# Exploring a minibinder's interface with a bacterial EIIA protein

The target is a bacterial PTS EIIA type-2 domain-containing protein, possibly just one domain of it: MILTQILNPSCIKVPLEGKDKESVITELVDLLNGAGLLLDREVVLEAILSREQTRSTGIGSGIAIPHGKCKGVKDLVMAIGIAAEPIDFQSIDGKPIKVVVLLASPQDRTGPHIQALARISRLMLDEKFKEKLADSNSPQEVYNYVSEKENE

The starting design is a 71-residue minibinder: RKKEMKEIIEEFELLKDVAKKYNKRVAEQFKKPIELLKKYADSDDSEEVLEANSDFLEYLIIAALIAAALQ

Co-folded model of the target and the binder:
Amino acid sequence: MILTQILNPSCIKVPLEGKDKESVITELVDLLNGAGLLLDREVVLEAILSREQTRSTGIGSGIAIPHGKCKGVKDLVMAIGIAAEPIDFQSIDGKPIKVVVLLASPQDRTGPHIQALARISRLMLDEKFKEKLADSNSPQEVYNYVSEKENE
Amino acid sequence: RKKEMKEIIEEFELLKDVAKKYNKRVAEQFKKPIELLKKYADSDDSEEVLEANSDFLEYLIIAALIAAALQ
């Protein structure tokens, strides 16, 4: 799997307009919907918000990976947002987040879903990469950093 | 696909290695799941094995990130 094959600059928002967990998730779902990538916006939004309620995906060191599996997509889709100001995601380390990677997967695609989560998470363990994303000023910069990091 | 399982195993091996730098207990939790994935990598049952274990695999991914964040 190559993340830049499921991510395009039209599904990257810099900066996010939302200032809290639910508004940021909604904003990124709406970005995907506006790009024509969703079968059912409400089903996707509910799946991701429901998953987030069971345990925060605000993973420490300034990132969150809200995600869900549902029938509201036909293929795995991804959106990335960079917060204008750090957002409280109820992260494990108690710190706010700046980078949000949202993933929606078809119900019957567990393999690609796990692979994407694992790949995204591994890249986010690189502190320099996270800083570059957090400091990005445009969707194209974010896309380029992801592309460069994948090809290392 | 069978190629898909190989790539998943590779990602989990890498996550284990990174987790080991921060929390050896978390890294140890990767061993049995990786062995299980390898056992079924070329099997027609590989998707069922992924589905049956998907919640725990997600936990491991998150646990590795938490280990790094709490150093």

The site centres on a helical stretch of the target from Thr110 to Leu125. It offers nonpolar side chains, including Ile114, Leu117, Ala118 and Leu125, alongside positively charged Arg119 and Arg122. Nearby are the target's Arg51, His67 and a loop carrying Arg55, Ser56 and Ile59. The binder meets this surface with its first and third helices.

All structures and binding effects described here are computed, not measured. Each variant is compared with the parent sequence, meaning the best design up to that point, and every substitution is in the binder.

## Leu15Phe

What does an aromatic ring do in the binder's first helix? Leu15Phe is predicted to boost binding, and it joins the parent sequence. Leucine rests against the target's Ala118 and Arg122, while phenylalanine keeps both contacts and also reaches Ser121. The broader side chain probably covers this patch more fully.

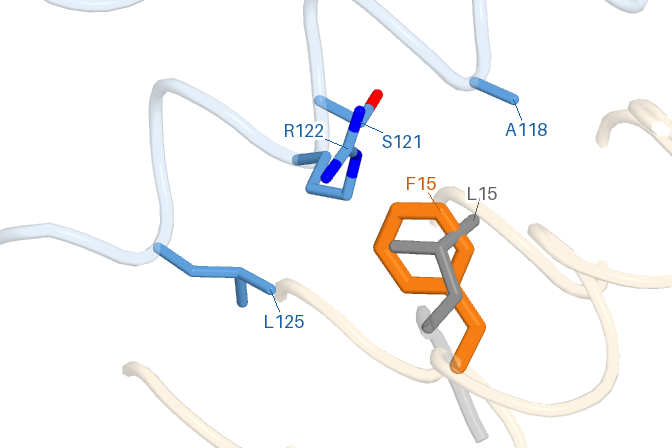
Leu15Phe, with the old side chain in gray, the new one in orange, and target residues Ala118, Ser121, Arg122 and Leu125 in blue. These views use one predicted model apiece and draw its polar contacts as dashes; the text follows the consensus of the predictions, so the two can differ.

## Glu4Thr

How does a shorter side chain fare near the start of that helix? Glu4Thr is inferior by the score, so glutamate stays. It lies against the target's Gly111 and Pro112, whereas threonine meets only Gly111. The shorter reach may explain the loss.

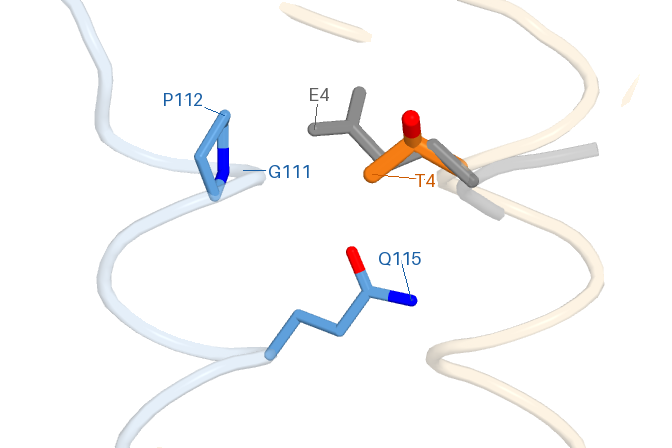
Glu4Thr beside the target's Gly111, Pro112 and Gln115.

## Leu70Gln

What if the end of the third helix becomes more polar? With Leu70Gln the modelled interface improves, and the substitution is carried forward. Leucine touches the target's Asp93, while glutamine has no lasting partner. Removing a greasy group from beside a charge may help, although distant contacts shift too, including a new salt bridge from binder Glu4 to target Arg109.

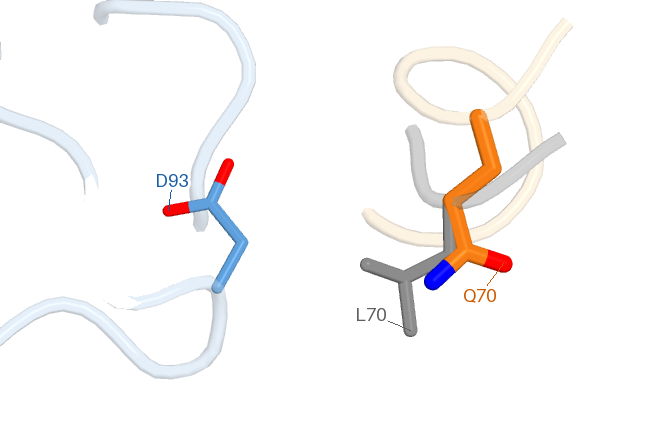
Leu70Gln near the target's Asp93.

## Phe15Tyr

What follows from adding a hydroxyl to the ring at position 15? Phe15Tyr is predicted to diminish binding and is dropped. In the current parent sequence, phenylalanine contacts the target's Ala118, Ser121, Arg122 and Leu125. Tyrosine adds hydrogen bonds to the backbone of Ala118 and Arg122 but loses Leu125. Those bonds may not repay the cost of taking the hydroxyl out of water.

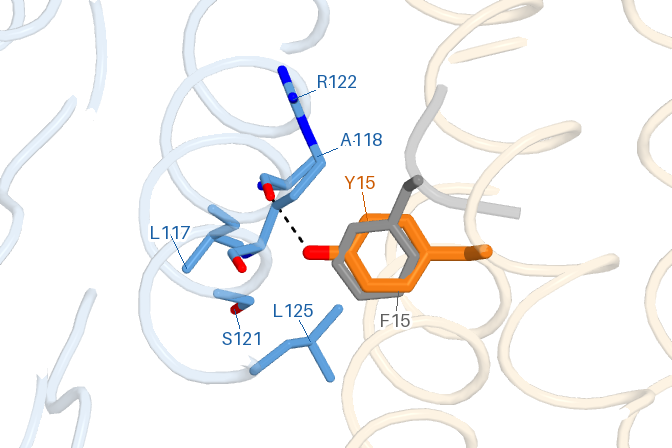
Phe15Tyr among the target's Leu117, Ala118, Ser121, Arg122 and Leu125.

## Phe15Leu

How does the original leucine compare now? The modelled interface deteriorates with Phe15Leu, so phenylalanine remains. Leucine holds the target's Ala118 and Arg122 but gives up Ser121 and Leu125, supporting the idea that the ring's breadth matters.

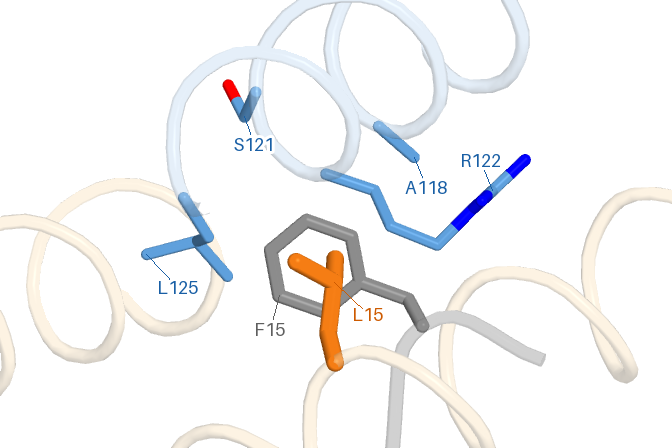
Phe15Leu facing the target's Ala118, Ser121, Arg122 and Leu125.

## Glu58Thr + Ala68Val

What do two branched residues do in the third helix? Glu58Thr + Ala68Val is inferior by the score and is set aside. Binder Glu58 forms a salt bridge with the target's Arg51 and a hydrogen bond with its His67, and threonine makes neither. At position 68, both alanine and valine touch target Leu125. The lost polar bonds are the likelier cause, though the substitutions are not tested separately.

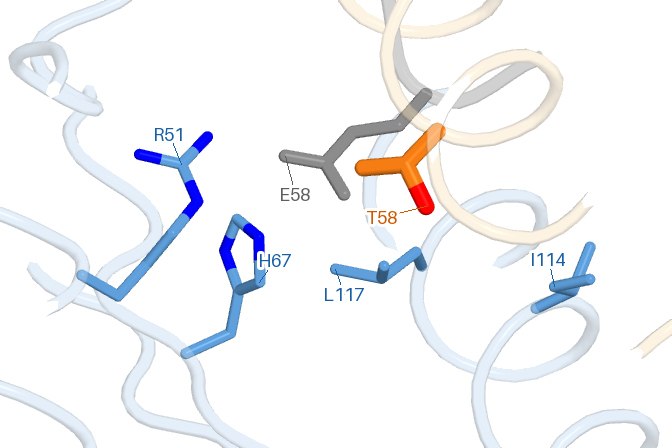
Glu58Thr with the target's Arg51, His67, Ile114 and Leu117.

## Ala41Val

Does extra bulk in a binder loop matter? Ala41Val leaves predicted binding about the same and is not adopted. Neither side chain keeps up any contact with the target.

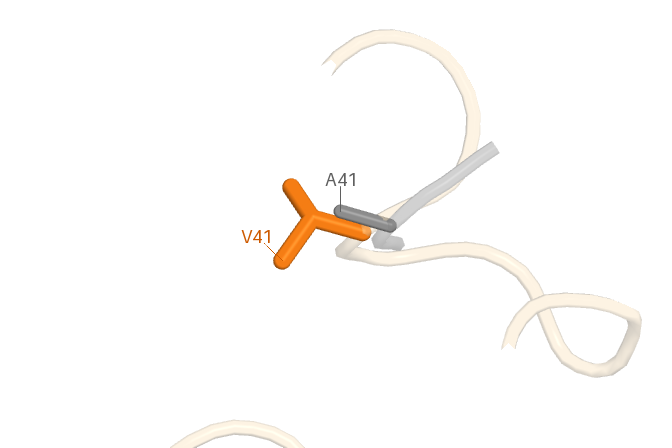
Ala41Val, with no target residue close enough to draw.

## Ser54His

What happens when a small residue in the third helix grows? Ser54His is expected to diminish binding, so serine stays. Serine only grazes the target's Thr110 and Ile114, while histidine settles against Thr110 and His113. Elsewhere, binder Tyr22 loses a hydrogen bond to the backbone of target Leu125. The local contacts alone do not explain the decline.

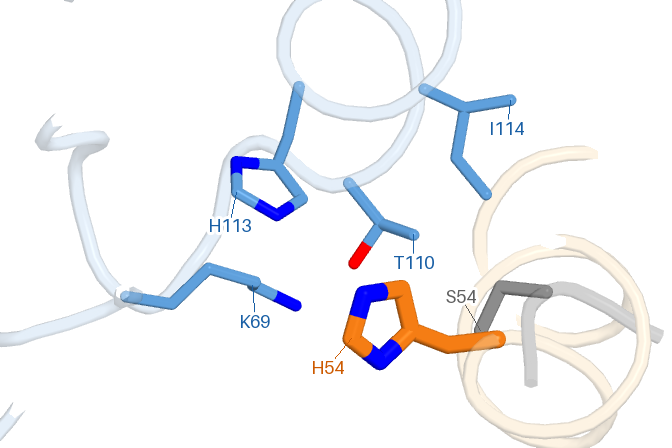
Ser54His beside the target's Lys69, Thr110, His113 and Ile114.

## Leu14Phe

How does a second ring fare next to binder Phe15? Leu14Phe is about level by the score, and the parent sequence stands. Leucine touches the target's Arg122, and phenylalanine adds Leu125. Contacts also rearrange around binder Glu4, Glu7 and Glu11, so gains and losses may cancel.

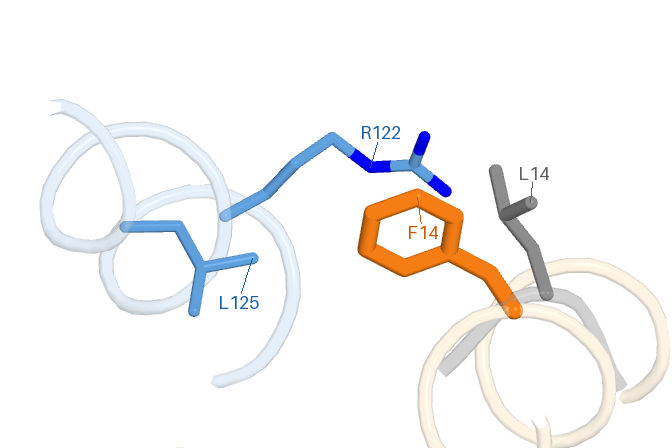
Leu14Phe near the target's Arg122 and Leu125, with the old binder laid onto the new pose.

## Glu7Gln + Phe15Ile

What comes of pairing a neutral amide at position 7 with isoleucine at 15? The modelled interface deteriorates with Glu7Gln + Phe15Ile, and neither is kept. Glutamine turns faint contacts into hydrogen bonds with the target's Gln115 and the backbone of its Met1. Isoleucine retains target Ala118, Arg122 and Leu125 but misses Ser121. Losing the ring is a plausible cause, though this pair cannot establish it.

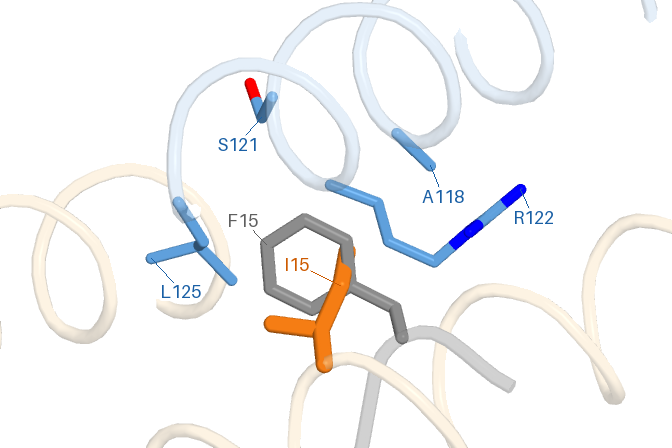
Phe15Ile against the target's Ala118, Ser121, Arg122 and Leu125.

## Glu51Lys + Glu58Ser

What if two acidic residues in the third helix are replaced? Glu51Lys + Glu58Ser is predicted to diminish binding, and both glutamates stay. Binder Glu51 has a salt bridge to target Lys69 and a hydrogen bond to Thr110, and lysine loses both. Serine likewise gives up Glu58's bonds to the target's Arg51 and His67. This region seems to suit acidic partners, but each substitution's share is unknown.

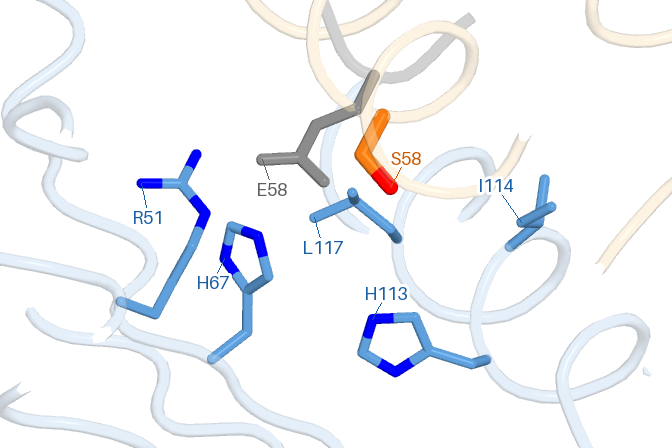
Glu58Ser with the target's Arg51, His67, His113, Ile114 and Leu117.

## Ile66Val

Does trimming one carbon late in the third helix register? With Ile66Val the modelled interface is essentially unchanged, so isoleucine is retained. Both residues meet the target's Ile92, suggesting that either is large enough for this nonpolar contact.

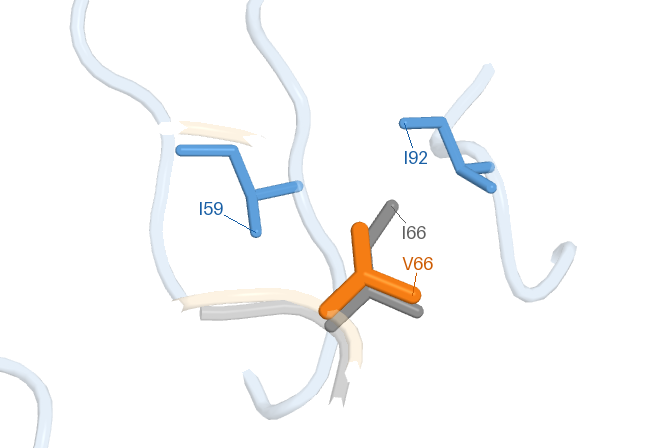
Ile66Val near the target's Ile59 and Ile92.

## Glu11Leu + Ile62Gln

What if the first helix gains a nonpolar residue and the third a polar one? Glu11Leu + Ile62Gln is superior by the score, and both enter the parent sequence.

Binder Glu11 forms salt bridges with the target's Arg119 and Arg122. Leucine instead nestles against both arginines and Ala118, a reminder that arginine has a hydrocarbon stem as well as a charged tip. At position 62, isoleucine's contact with target Ile59 gives way to glutamine's hydrogen bonds with Arg55 and the backbone of Ser56 in the same loop. Either substitution, or both, could account for the gain.

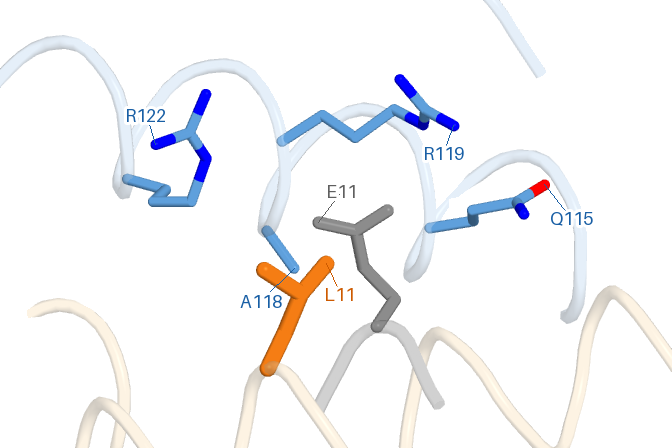
Glu11Leu among the target's Gln115, Ala118, Arg119 and Arg122.

## Phe15Glu

How does a negative charge fare at position 15, close to target Arg122? Phe15Glu is predicted to diminish binding sharply and is rejected. The ring's contacts with the target's Ala118, Ser121, Arg122 and Leu125 give way to a hydrogen bond with Ser121, and no salt bridge forms. The variant probably pays both for lost packing and for partly burying a charge.

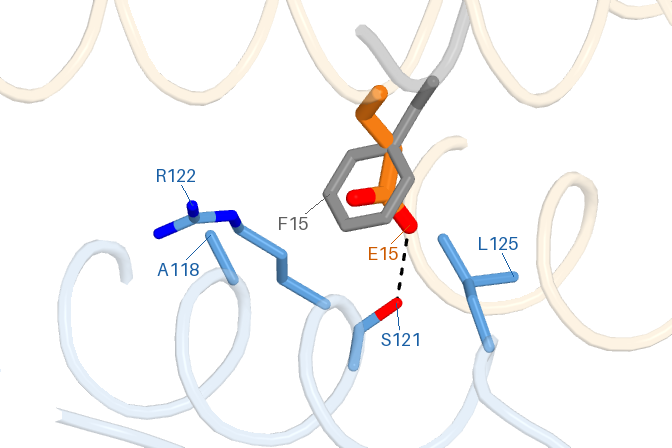
Phe15Glu facing the target's Ala118, Ser121, Arg122 and Leu125.

## Glu4Trp + Ile61Met

What do tryptophan in the first helix and methionine in the third bring? Glu4Trp + Ile61Met roughly ties by the score and is not carried forward. Tryptophan keeps the target's Gly111 and Pro112 and adds Gln115, while methionine keeps Leu117 and Ala118 and adds Ser121. Binder Ile8 and Phe12 lose contact with target Gly111 and Ile114, respectively, which may offset the additions.

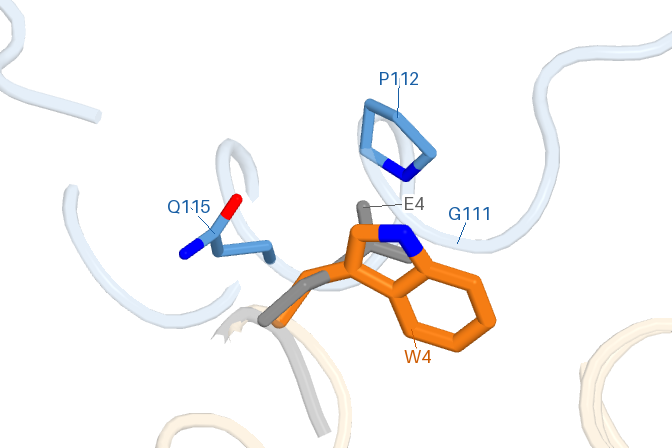
Glu4Trp beside the target's Gly111, Pro112 and Gln115.

## Glu47Met + Asp55Phe

How does the third helix respond when two acids become hydrophobic? With Glu47Met + Asp55Phe the modelled interface deteriorates, so the pair is dropped. Binder Glu47 hydrogen-bonds to the backbone of the target's Thr110 and Gly111, at the start of a helix, where a negative charge is often welcome. Methionine merely brushes Gly111. Phenylalanine gains contact with target Arg51, Thr54 and Arg55, where aspartate hardly reaches Arg55. The lost backbone bonds may outweigh this, though neither substitution is isolated.

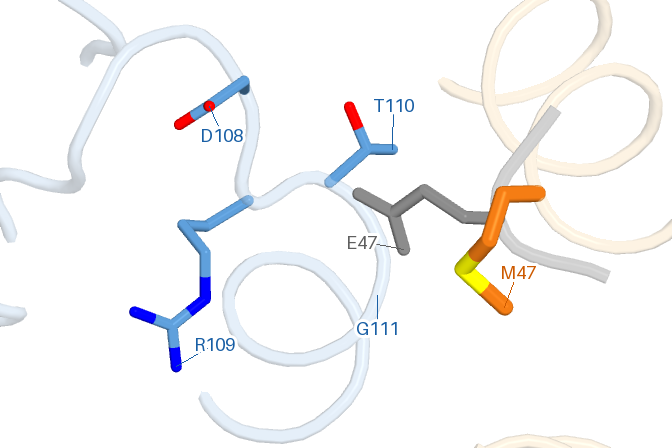
Glu47Met near the target's Asp108, Arg109, Thr110 and Gly111.

## Phe15Met

What does a flexible nonpolar chain do in place of the ring? Phe15Met is inferior by the score, leaving phenylalanine in place. Of the ring's target partners, methionine keeps only Ala118. Hydrophobicity alone appears insufficient here without the shape to cover the patch.

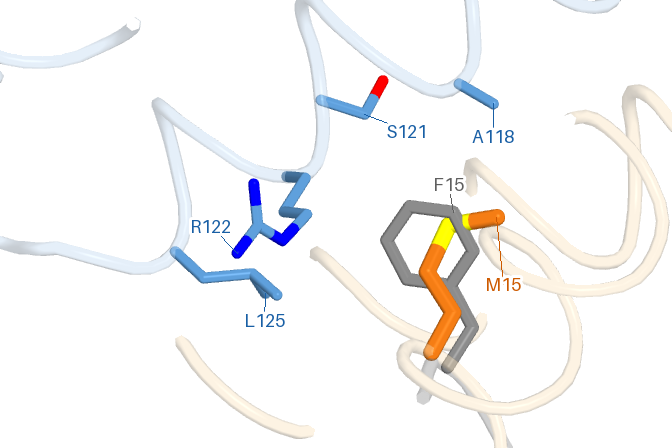
Phe15Met with the target's Ala118, Ser121, Arg122 and Leu125.

## Ala41Val

How does the loop substitution behave in the updated parent sequence? Ala41Val again makes no appreciable difference to predicted binding, and alanine stays. As before, neither residue engages the target.

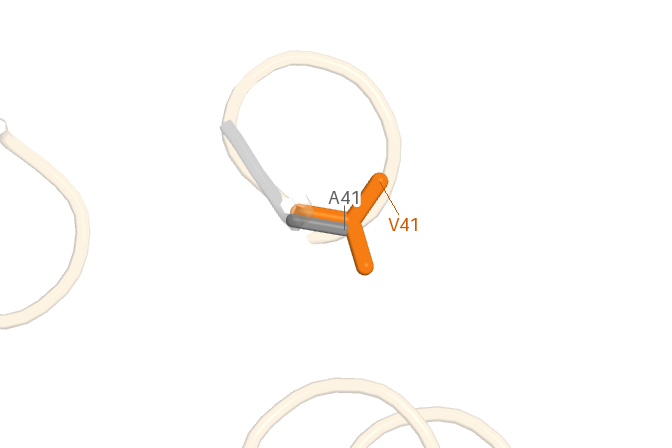
Ala41Val, with no target residue within drawing distance.

## Leu65Glu

What does a charge do at position 65 of the third helix? Leu65Glu is predicted to diminish binding and is not kept. Leucine sits against the target's Ile59, Ser121 and Leu125. Glutamate keeps the first two and hydrogen-bonds to Ser121, but loses Leu125. That bond probably cannot compensate for placing a charge among nonpolar neighbours.

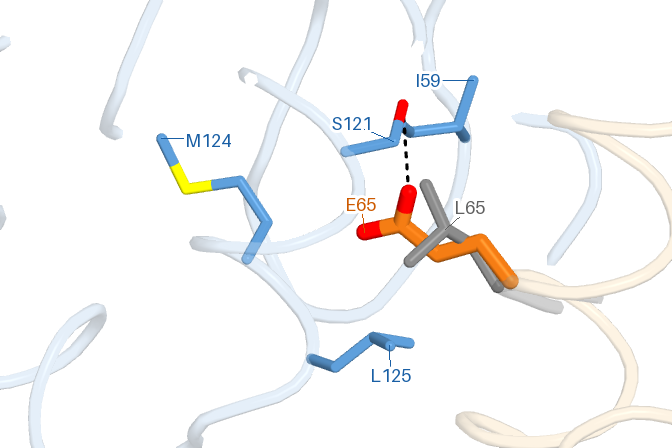
Leu65Glu among the target's Ile59, Ser121, Met124 and Leu125.

## Glu11Leu + Leu15Phe + Ile62Gln + Leu70Gln

The best design overall carries these four substitutions: RKKEMKEIIELFELFKDVAKKYNKRVAEQFKKPIELLKKYADSDDSEEVLEANSDFLEYLIQAALIAAAQQ

It is far superior to the starting design by the score, and its interface is predicted with confidence.

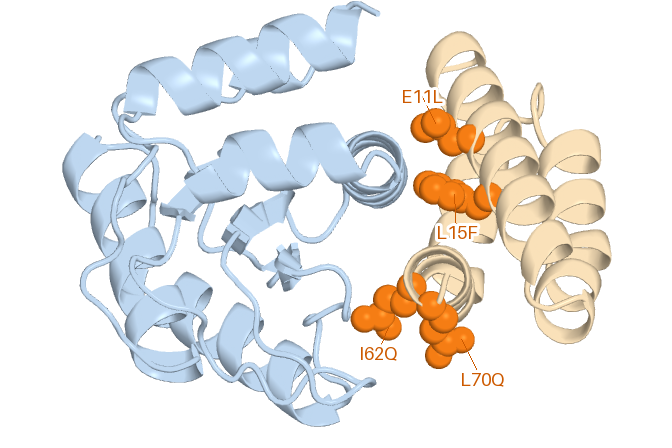
The whole final complex, with the target in pale blue, the binder in pale orange and the side chains that differ from the start as orange spheres.

## What this target wants from a binder

The predictions favor nonpolar coverage of the target helix from Ile114 to Leu125. Binder position 15 is the clearest case, with phenylalanine preferred over leucine, methionine, tyrosine and especially glutamate. Leucine is also preferred to glutamate at 65. The binder's Ile8, Leu11, Phe12, Leu14, Val18 and Ile61 complete this surface.

Around it, the models favor polar side chains long enough to reach specific partners: binder Glu58 for target Arg51 and His67, binder Glu47 for the target backbone at Thr110 and Gly111, and binder Gln62 for target Arg55 and Ser56. The evidence for these, as for Leu11, comes from paired substitutions. Single substitutions favor glutamate over threonine at position 4 and glutamine over leucine at 70.

The predictions argue against negative charge at 15 or 65, histidine at 54, and probably the removal of the third helix's target-facing glutamates. They show little to gain from the changes tried at 14, 41 and 66. Above all, they favor side chains that match their surroundings, since an added contact or hydrogen bond does not by itself improve the modelled interface.